Fitting a minibinder to a response regulatory domain

A patch of exposed leucine and methionine, bordered by polar and charged groups, sets a binder two tasks: cover the greasy surface, and compensate any polar group that loses its water along the way. Here the patch lies on the helices and adjoining loops of a bacterial response regulatory domain-containing protein.

Target sequence: MRRKKVLLVDDSHTVLMLHQMMMVERGYETLIARDGLEALARVEVEAPDLVVLDIHMPHLDGLQTCRALRERESTRHTPIILCSTRMEPASVQAGFDSGCTDYLTKPFAGSELAALLNRYLGSERGTRGD

Starting minibinder, 91 residues: MTLYEYFKKREKAVKEKLEALIEKEGKEEKYSVEAEAIPYSDDGVGFGFELIDNLKDGEVVAVAVVILNEKNKGELVKAIDKFAEVIIKVN

Predicted starting complex, target first:
Amino acid sequence: MRRKKVLLVDDSHTVLMLHQMMMVERGYETLIARDGLEALARVEVEAPDLVVLDIHMPHLDGLQTCRALRERESTRHTPIILCSTRMEPASVQAGFDSGCTDYLTKPFAGSELAALLNRYLGSERGTRGD
Amino acid sequence: MTLYEYFKKREKAVKEKLEALIEKEGKEEKYSVEAEAIPYSDDGVGFGFELIDNLKDGEVVAVAVVILNEKNKGELVKAIDKFAEVIIKVN
Repeated sequence: MRRKKVLLVDDSHTVLMLHQMMMVERGYETLIARDGLEALARVEVEAPDLVVLDIHMPHLDGLQTCRALRERESTRHTPIILCSTRMEPASVQAGFDSGCTDYLTKPFAGSELAALLNRYLGSERGTRGD
Repeated sequence: MTLYEYFKKREKAVKEKLEALIEKEGKEEKYSVEAEAIPYSDDGVGFGFELIDNLKDGEVVAVAVVILNEKNKGELVKAIDKFAEVIIKVN
């Protein structure tokens, strides 16, 4: 049985560990990156099935990282979930304009994140074509 | 007050308690601690601890997290005590 691989991108070790616990308990393999540059490097080597990406990071923020991921053939179609404390329609729209698949506003329950992961990974990677 | 707000307000006191231990151990030049409350589930909060090596450009050398809810709020004290053991044992 091959577990789906989720890349978690956040500059907080605590957030990363907590999200890893959430995802491993649900049968996912997890990878971590602590900023956007590390995330870009990891996707070239690790080929994750989905990326959970915090917007507010130093150096290369999550919007910039998301755009960069969409410009790369290897991750052009990979589901990307952006996470942010910003809930204003303009901020959410900027997330989708960067190419994200979905957007979670903080604070969120782990059950909300898990539901999104199941949605994008639980149906053989959304190959229905709708 | 939400459970998240409750634990968020305790971050500073937890950090101060663990840093007081670091100072008692004579390790304050090398190590510092961060403490953070993070939403986990509808009624649960993750509370995390990081031990940071200041002499290695802020490298995090230990991490621990506890999952807390209304029924087990007291588990934070146990988690602090376990992390204190980590602080005592590092060189």

Every structure and outcome here reflects a computed view of the interface, and none comes from an experiment. Each step edits the template, meaning the best design so far, and edits always refer to binder positions.

Problem 1. Binder Ile38, on the first strand, lies against target Thr14, Val15 and Leu18, while binder Ala84, on the second helix, has no lasting target contact. Is I38V/A84K tolerated without loss of predicted affinity?

Solution. Yes, and predicted affinity even improves greatly, so this variant becomes the template. Val38 keeps only the contact with target Leu18, and Lys84 stays off the interface. The smaller valine may let the sheet settle more comfortably, but the contacts do not explain the gain or show which edit supplies it.

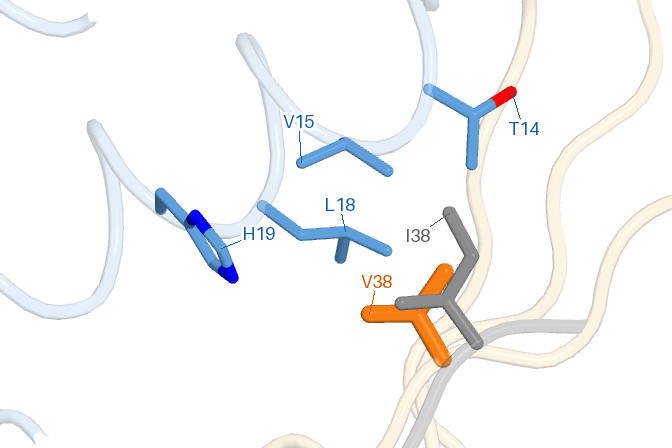
I38V beside target Thr14, Val15 and Leu18, with the old side chain gray, the new one orange and target residues blue. Only one of the repeated predictions is pictured each time, with dashes for its possible hydrogen bonds; some don't hold up in repeat predictions, and the text doesn't count them.

Problem 2. Binder Tyr40 covers target Leu18, Met21 and Met22 and hydrogen-bonds to Glu25. Binder Asp42 bonds to target Ser111, Val65 meets target Met17 and Leu18, and Ile67 meets target Met21. Estimate whether Y40W/D42L/V65E/I67M improves, impairs or maintains binding.

Solution. It likely impairs binding severely, and the template stays. The variant cannot be placed reliably, so its contacts are unknown. Plausible costs are the lost hydrogen bonds and a glutamate pressed against nonpolar surface.

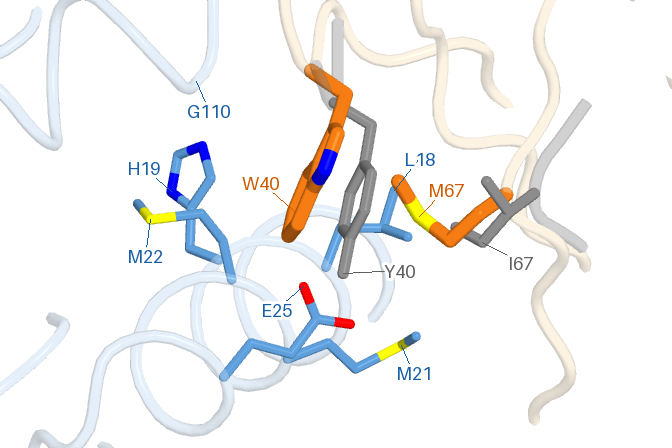
Y40W and I67M near target Leu18, Met21, Met22 and Glu25.

Problem 3. Binder Glu50, on the second strand, hydrogen-bonds to the backbone of target His13 and Thr14 and to the Thr14 side chain. Binder Val38 touches target Leu18, Asp42 bonds to target Ser111, and Val63 rests on target His13 and Met17. Does V38F/D42G/E50P/V63L strengthen or weaken the modelled complex?

Solution. It weakens the modelled complex greatly and is discarded. No dependable arrangement emerges. Proline cannot replace the carboxylate's bonds and tends to disrupt strands, which makes it one suspect among the four edits.

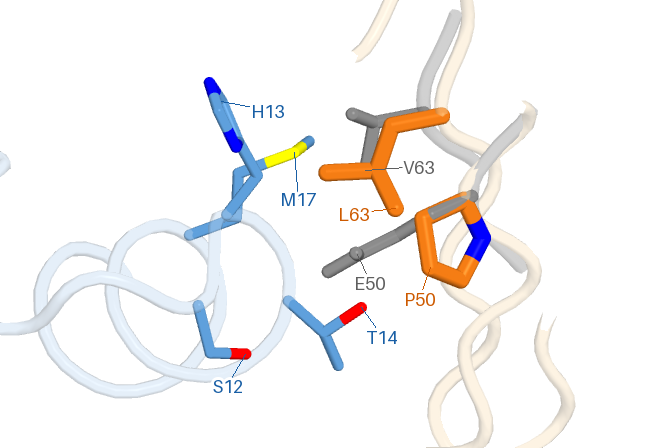
V63L and E50P, overlaid on the template's pose, near target His13, Thr14 and Met17.

Problem 4. Binder Glu50 bonds to target His13 and Thr14, and Ile67, on the binder's third strand, leans on target Met21. Is E50V/I67E expected to keep, gain or lose binding?

Solution. It is likely to lose much of its binding, and neither edit is kept. Its placement is uncertain. The pair probably mismatches both sites, offering a hydrocarbon to the backbone amides at the start of a target helix and a charge to methionine.

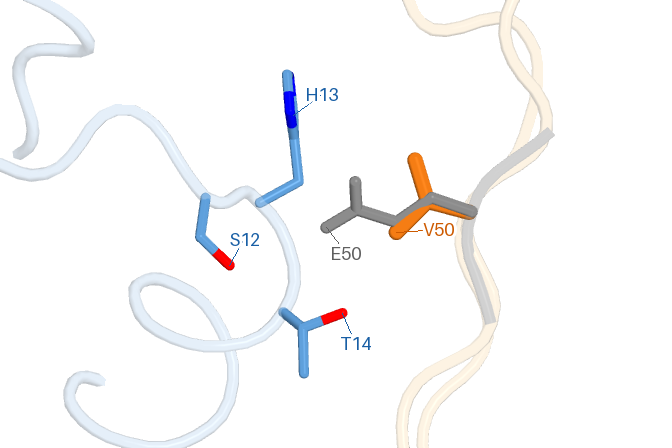
E50V, overlaid on the template's pose, beside target Ser12, His13 and Thr14.

Problem 5. Binder Tyr40 spans target Leu18, Met21, Met22 and Glu25, while binder Gly46 grazes that same leucine. Is Y40L/G46D predicted to bind less well than the template?

Solution. Yes, far less well in the prediction, so the template stands. No clear binding geometry is found. Leucine lacks tyrosine's reach and hydroxyl, and aspartate may bury a charge beside target Leu18.

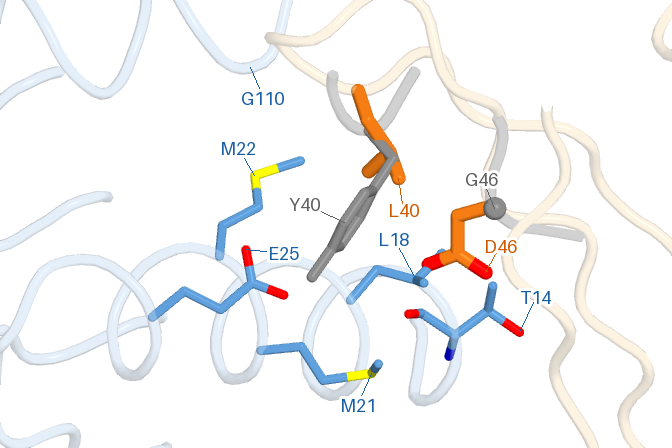
Y40L and G46D, overlaid on the template's pose, near target Leu18, Met21, Met22 and Glu25.

Problem 6. Binder Val38, Val63 and Val65 together cover target His13, Met17 and Leu18, and binder Gly48 brushes target Thr14. What is the expected affinity change for V38M/G48H/V63T/V65L?

Solution. A large decrease is expected, and the edits are dropped. The model gives no trustworthy contacts. Three edits add bulk to the sheet's binding face, which may hold it away from the target helix.

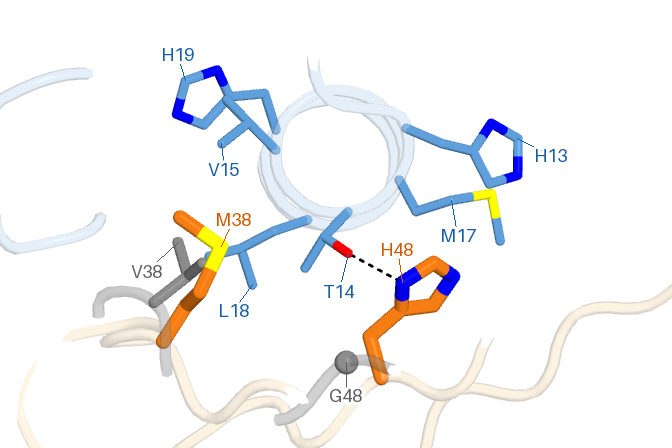
V38M and G48H near target Thr14, Val15, Met17 and Leu18.

Problem 7. Binder Pro39 sits against target Phe108, in a loop, and binder Gly48 lies just within reach of target Thr14. Is P39W/G48Q tolerated without loss of predicted affinity?

Solution. No, predicted affinity falls sharply, and the template is retained. The variant finds no convincing position. Both replacements are much larger, so crowding at either site could be responsible.

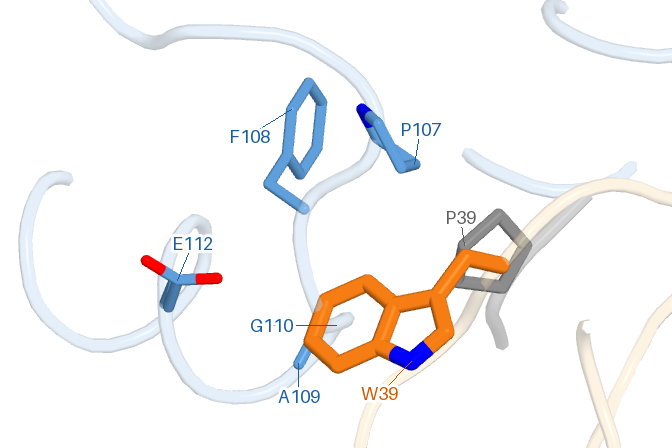
P39W, overlaid on the template's pose, beside target Pro107, Phe108 and Ala109.

Problem 8. Binder Tyr4, on the first helix, and Pro39 meet target Pro107 and Phe108 respectively. Binder Gly48 skims target Thr14, and Val63 touches target His13 and Met17. Estimate whether Y4F/P39L/G48S/V63H improves, impairs or maintains binding.

Solution. It likely impairs binding greatly, and nothing carries forward. The interface is left unresolved. Packing may suffer at both the target's loop and its helix, though no single edit can be blamed.

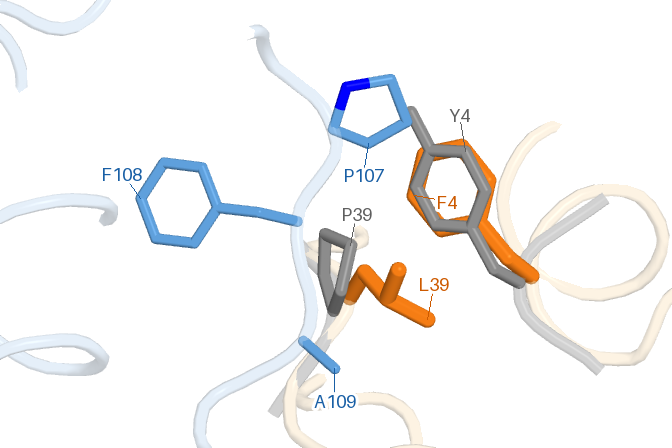
P39L and Y4F beside target Pro107, Phe108 and Ala109.

Problem 9. Binder Tyr4 rests on target Pro107, and binder Leu21 has no regular target partner. Binder Gly46 and Gly48 lightly touch target Leu18 and Thr14 respectively. Does Y4L/L21I/G46I/G48I strengthen or weaken the modelled complex?

Solution. It weakens the modelled complex severely and is set aside, with no reliable docking to inspect. Isoleucine usually suits a strand, but these glycines may provide the clearance that the target helix needs.

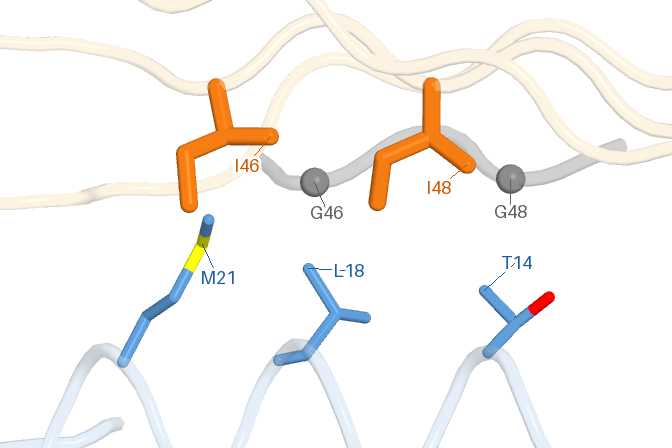
G48I and G46I facing target Thr14, Leu18 and Met21.

Problem 10. Asp42, in a binder loop, hydrogen-bonds to target Ser111, and binder Ile67 contacts target Met21. Is D42R/I67K expected to keep, gain or lose binding?

Solution. It is likely to lose a great deal, so the template is unchanged. Lys67 still meets target Met21 and adds a salt bridge to Glu25, but Arg42 gives up the serine bond and only grazes target Ala109. Binder Val38 gains target Thr14 and Val15, while binder Tyr4, Pro39 and Tyr40 lose target Pro107, Phe108 and Met21 respectively. The binder appears to shift away from the target loop, at a cost the salt bridge does not repay.

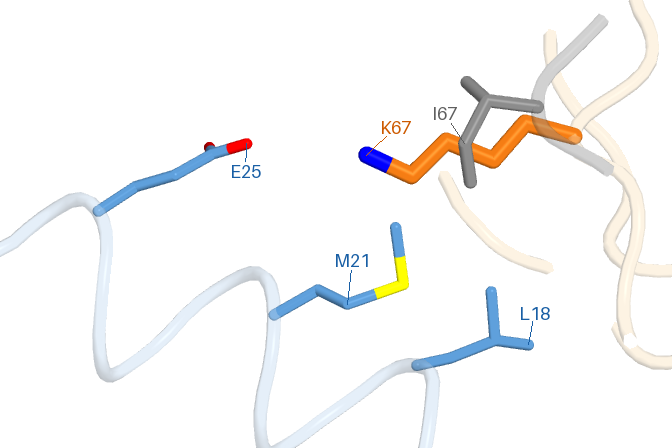
I67K beside target Leu18, Met21 and Glu25.

Problem 11. Binder Glu34, on the first strand, makes no persistent target contact, and Val63, on the third, lies against target His13 and Met17. Is E34K/V63L predicted to bind less well than the template?

Solution. No, it is predicted to bind better and becomes the template. Lys34 just reaches target Ser12, and Leu63 keeps valine's partners, perhaps filling the space more fully. Either edit could supply the gain. V63L also appears in step 3, which suggests that the loss there involves its companions.

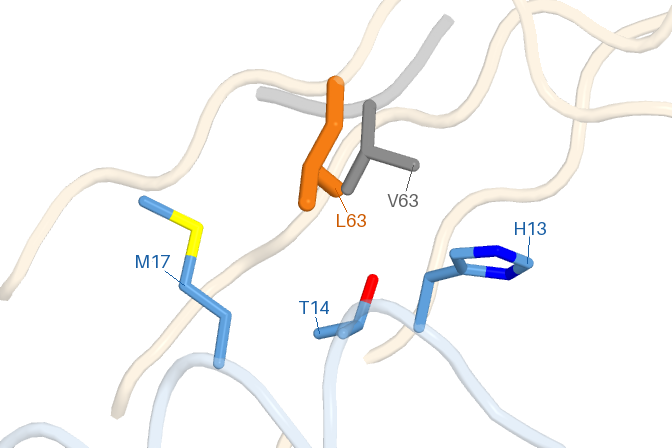
V63L beside target His13, Thr14 and Met17.

Problem 12. Binder Lys34 brushes target Ser12, and binder Glu50 hydrogen-bonds to target His13 and Thr14. What is the expected affinity change for K34L/E50K?

Solution. A steep decrease is expected, and the variant is rejected. It has no well-defined position. The exposed amides at a helix's start favor a negative hydrogen-bond acceptor, so lysine, a positive donor, is the likelier cause. This fits steps 3 and 4, which also remove the carboxylate.

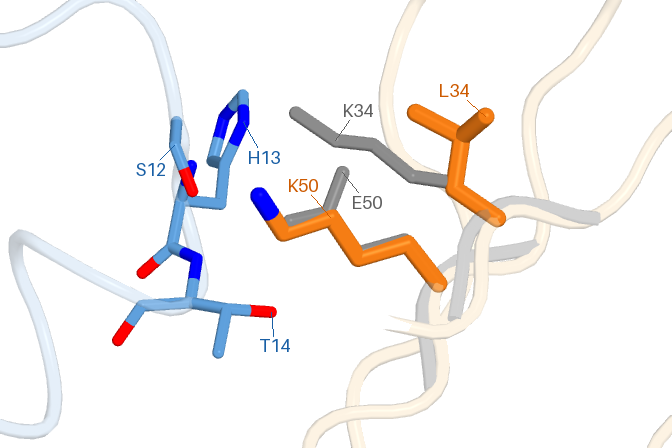
E50K and K34L, overlaid on the template's pose, near target Ser12, His13 and Thr14.

Problem 13. Binder Glu36, on the first strand, hydrogen-bonds to target Ser12, and binder Gly48 makes glancing contact with target Thr14. Is E36F/G48T tolerated without loss of predicted affinity?

Solution. No, much predicted affinity is lost, and the template remains. The new contacts cannot be established. Phenylalanine cannot keep the serine bond, and threonine may intrude where glycine leaves room.

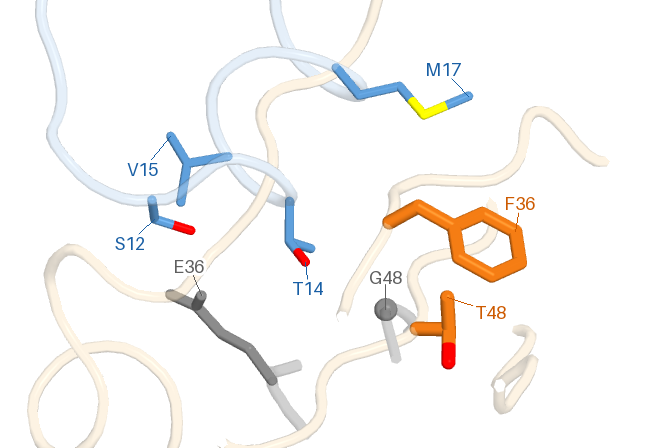
E36F and G48T, overlaid on the template's pose, near target Ser12, Thr14 and Val15.

Problem 14. Binder Glu36 bonds to target Ser12, while binder Leu63 nestles against target His13 and Met17. Estimate whether E36A/L63E improves, impairs or maintains binding.

Solution. It likely impairs binding substantially and is not kept. Ala36 loses the serine bond and touches target Thr14. Glu63 hydrogen-bonds to target His13 and still contacts Met17. The new bond probably fails to cover both the lost one and the cost of dehydrating a carboxylate beside methionine.

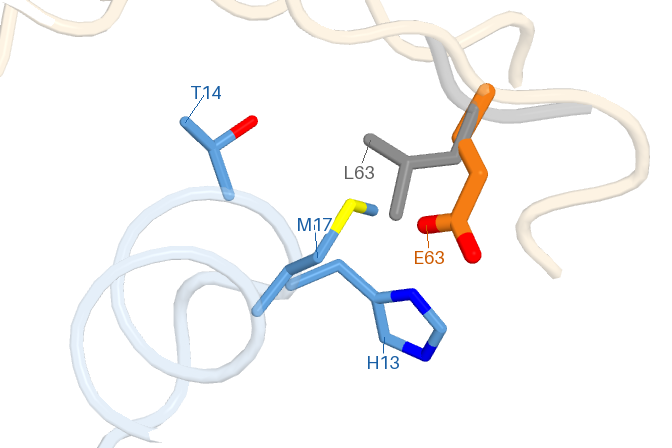
L63E beside target His13, Thr14 and Met17.

Problem 15. Binder Tyr40 covers target Leu18, Met21 and Met22, bonds to target Glu25, and pairs backbone to backbone with target Gly110. Binder Leu63 meets target His13 and Met17. Does Y40K/L63H strengthen or weaken the modelled complex?

Solution. It weakens the modelled complex greatly, leaving the template in place. No credible arrangement results. Both edits put more polar groups against methionines, and, as in steps 2 and 5, tyrosine's combination of ring and hydroxyl may be hard to replace.

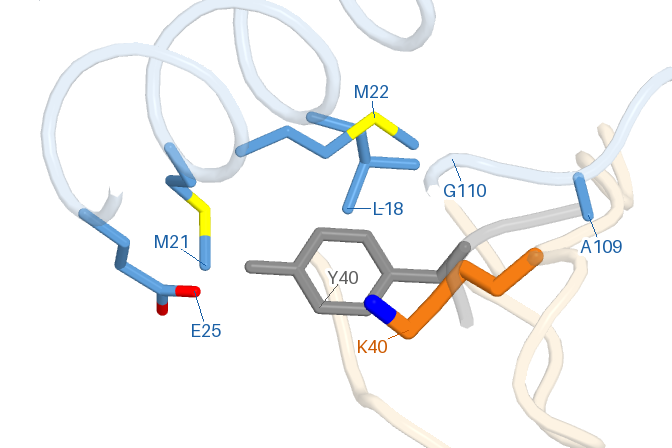
Y40K, overlaid on the template's pose, near target Leu18, Met21, Met22, Glu25 and Gly110.

Problem 16. Binder Ala35 and Ser41, on the first strand, and Gly44 and Phe47, on the second, all lack stable target contacts. Is A35V/S41D/G44S/F47V predicted to bind less well than the template?

Solution. No, predicted binding improves, and all four edits are adopted. Only Asp41 reaches the target, forming a salt bridge with target Arg26, although it also approaches the like charge of target Glu25. The attraction may outweigh the repulsion, or the other edits may help by adjusting the sheet.

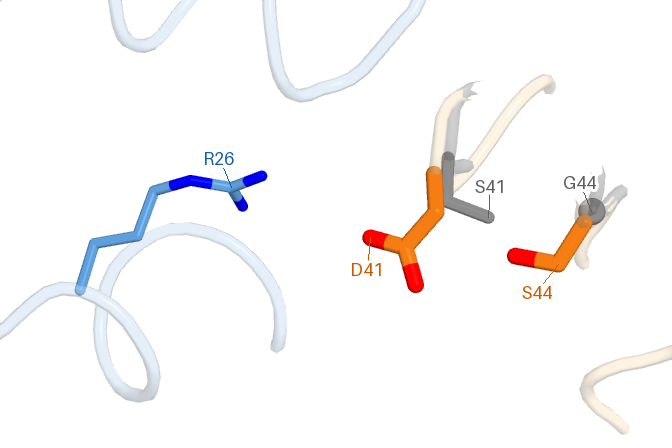
S41D and G44S shown with target Arg26.

The best design overall comes from step 16. It carries E34K/A35V/I38V/S41D/G44S/F47V/V63L/A84K, has a confidently modelled interface, and is predicted to bind far better than the start.

Final sequence: MTLYEYFKKREKAVKEKLEALIEKEGKEEKYSVKVEAVPYDDDSVGVGFELIDNLKDGEVVALAVVILNEKNKGELVKAIDKFKEVIIKVN

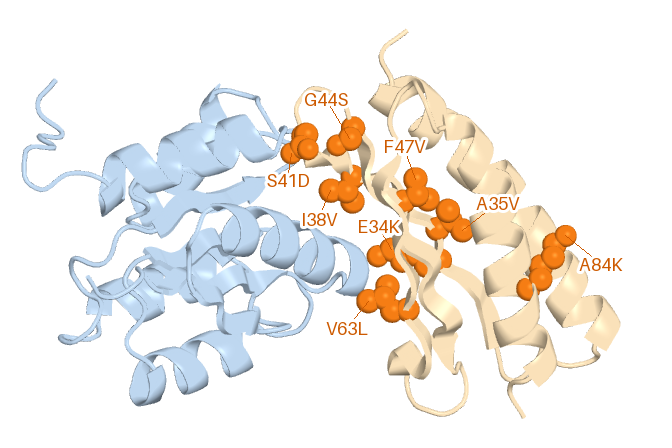
The whole final complex, with the target pale blue, the binder pale orange and side chains that differ from the start as orange spheres.

The predictions favor a close-fitting nonpolar sheet over the target helix. Binder Val38, Val60, Leu63, Val65 and Ile67 cover target His13, Met17, Leu18 and Met21. Binder Tyr40 offers a ring to target Leu18, Met21 and Met22, a hydroxyl to Glu25 and a backbone bond to Gly110, while binder Tyr4 and Pro39 hold the target loop at Pro107 and Phe108.

Around that core they favor acidic side chains with specific partners: binder Glu50 at target Thr14, Glu36 at target Ser12, Asp42 at target Ser111 and possibly Asp41 at target Arg26.

They disfavor variants that enlarge binder Gly46 or Gly48, put bulky groups at 38 or 39, replace Tyr40, remove the acids at 36, 42 or 50, or bring polar groups to 63, 65 or 67. Because every step combines edits, these preferences are inferred from recurring patterns, but they point to a binder that leaves room for the helix and keeps its charges at the rim.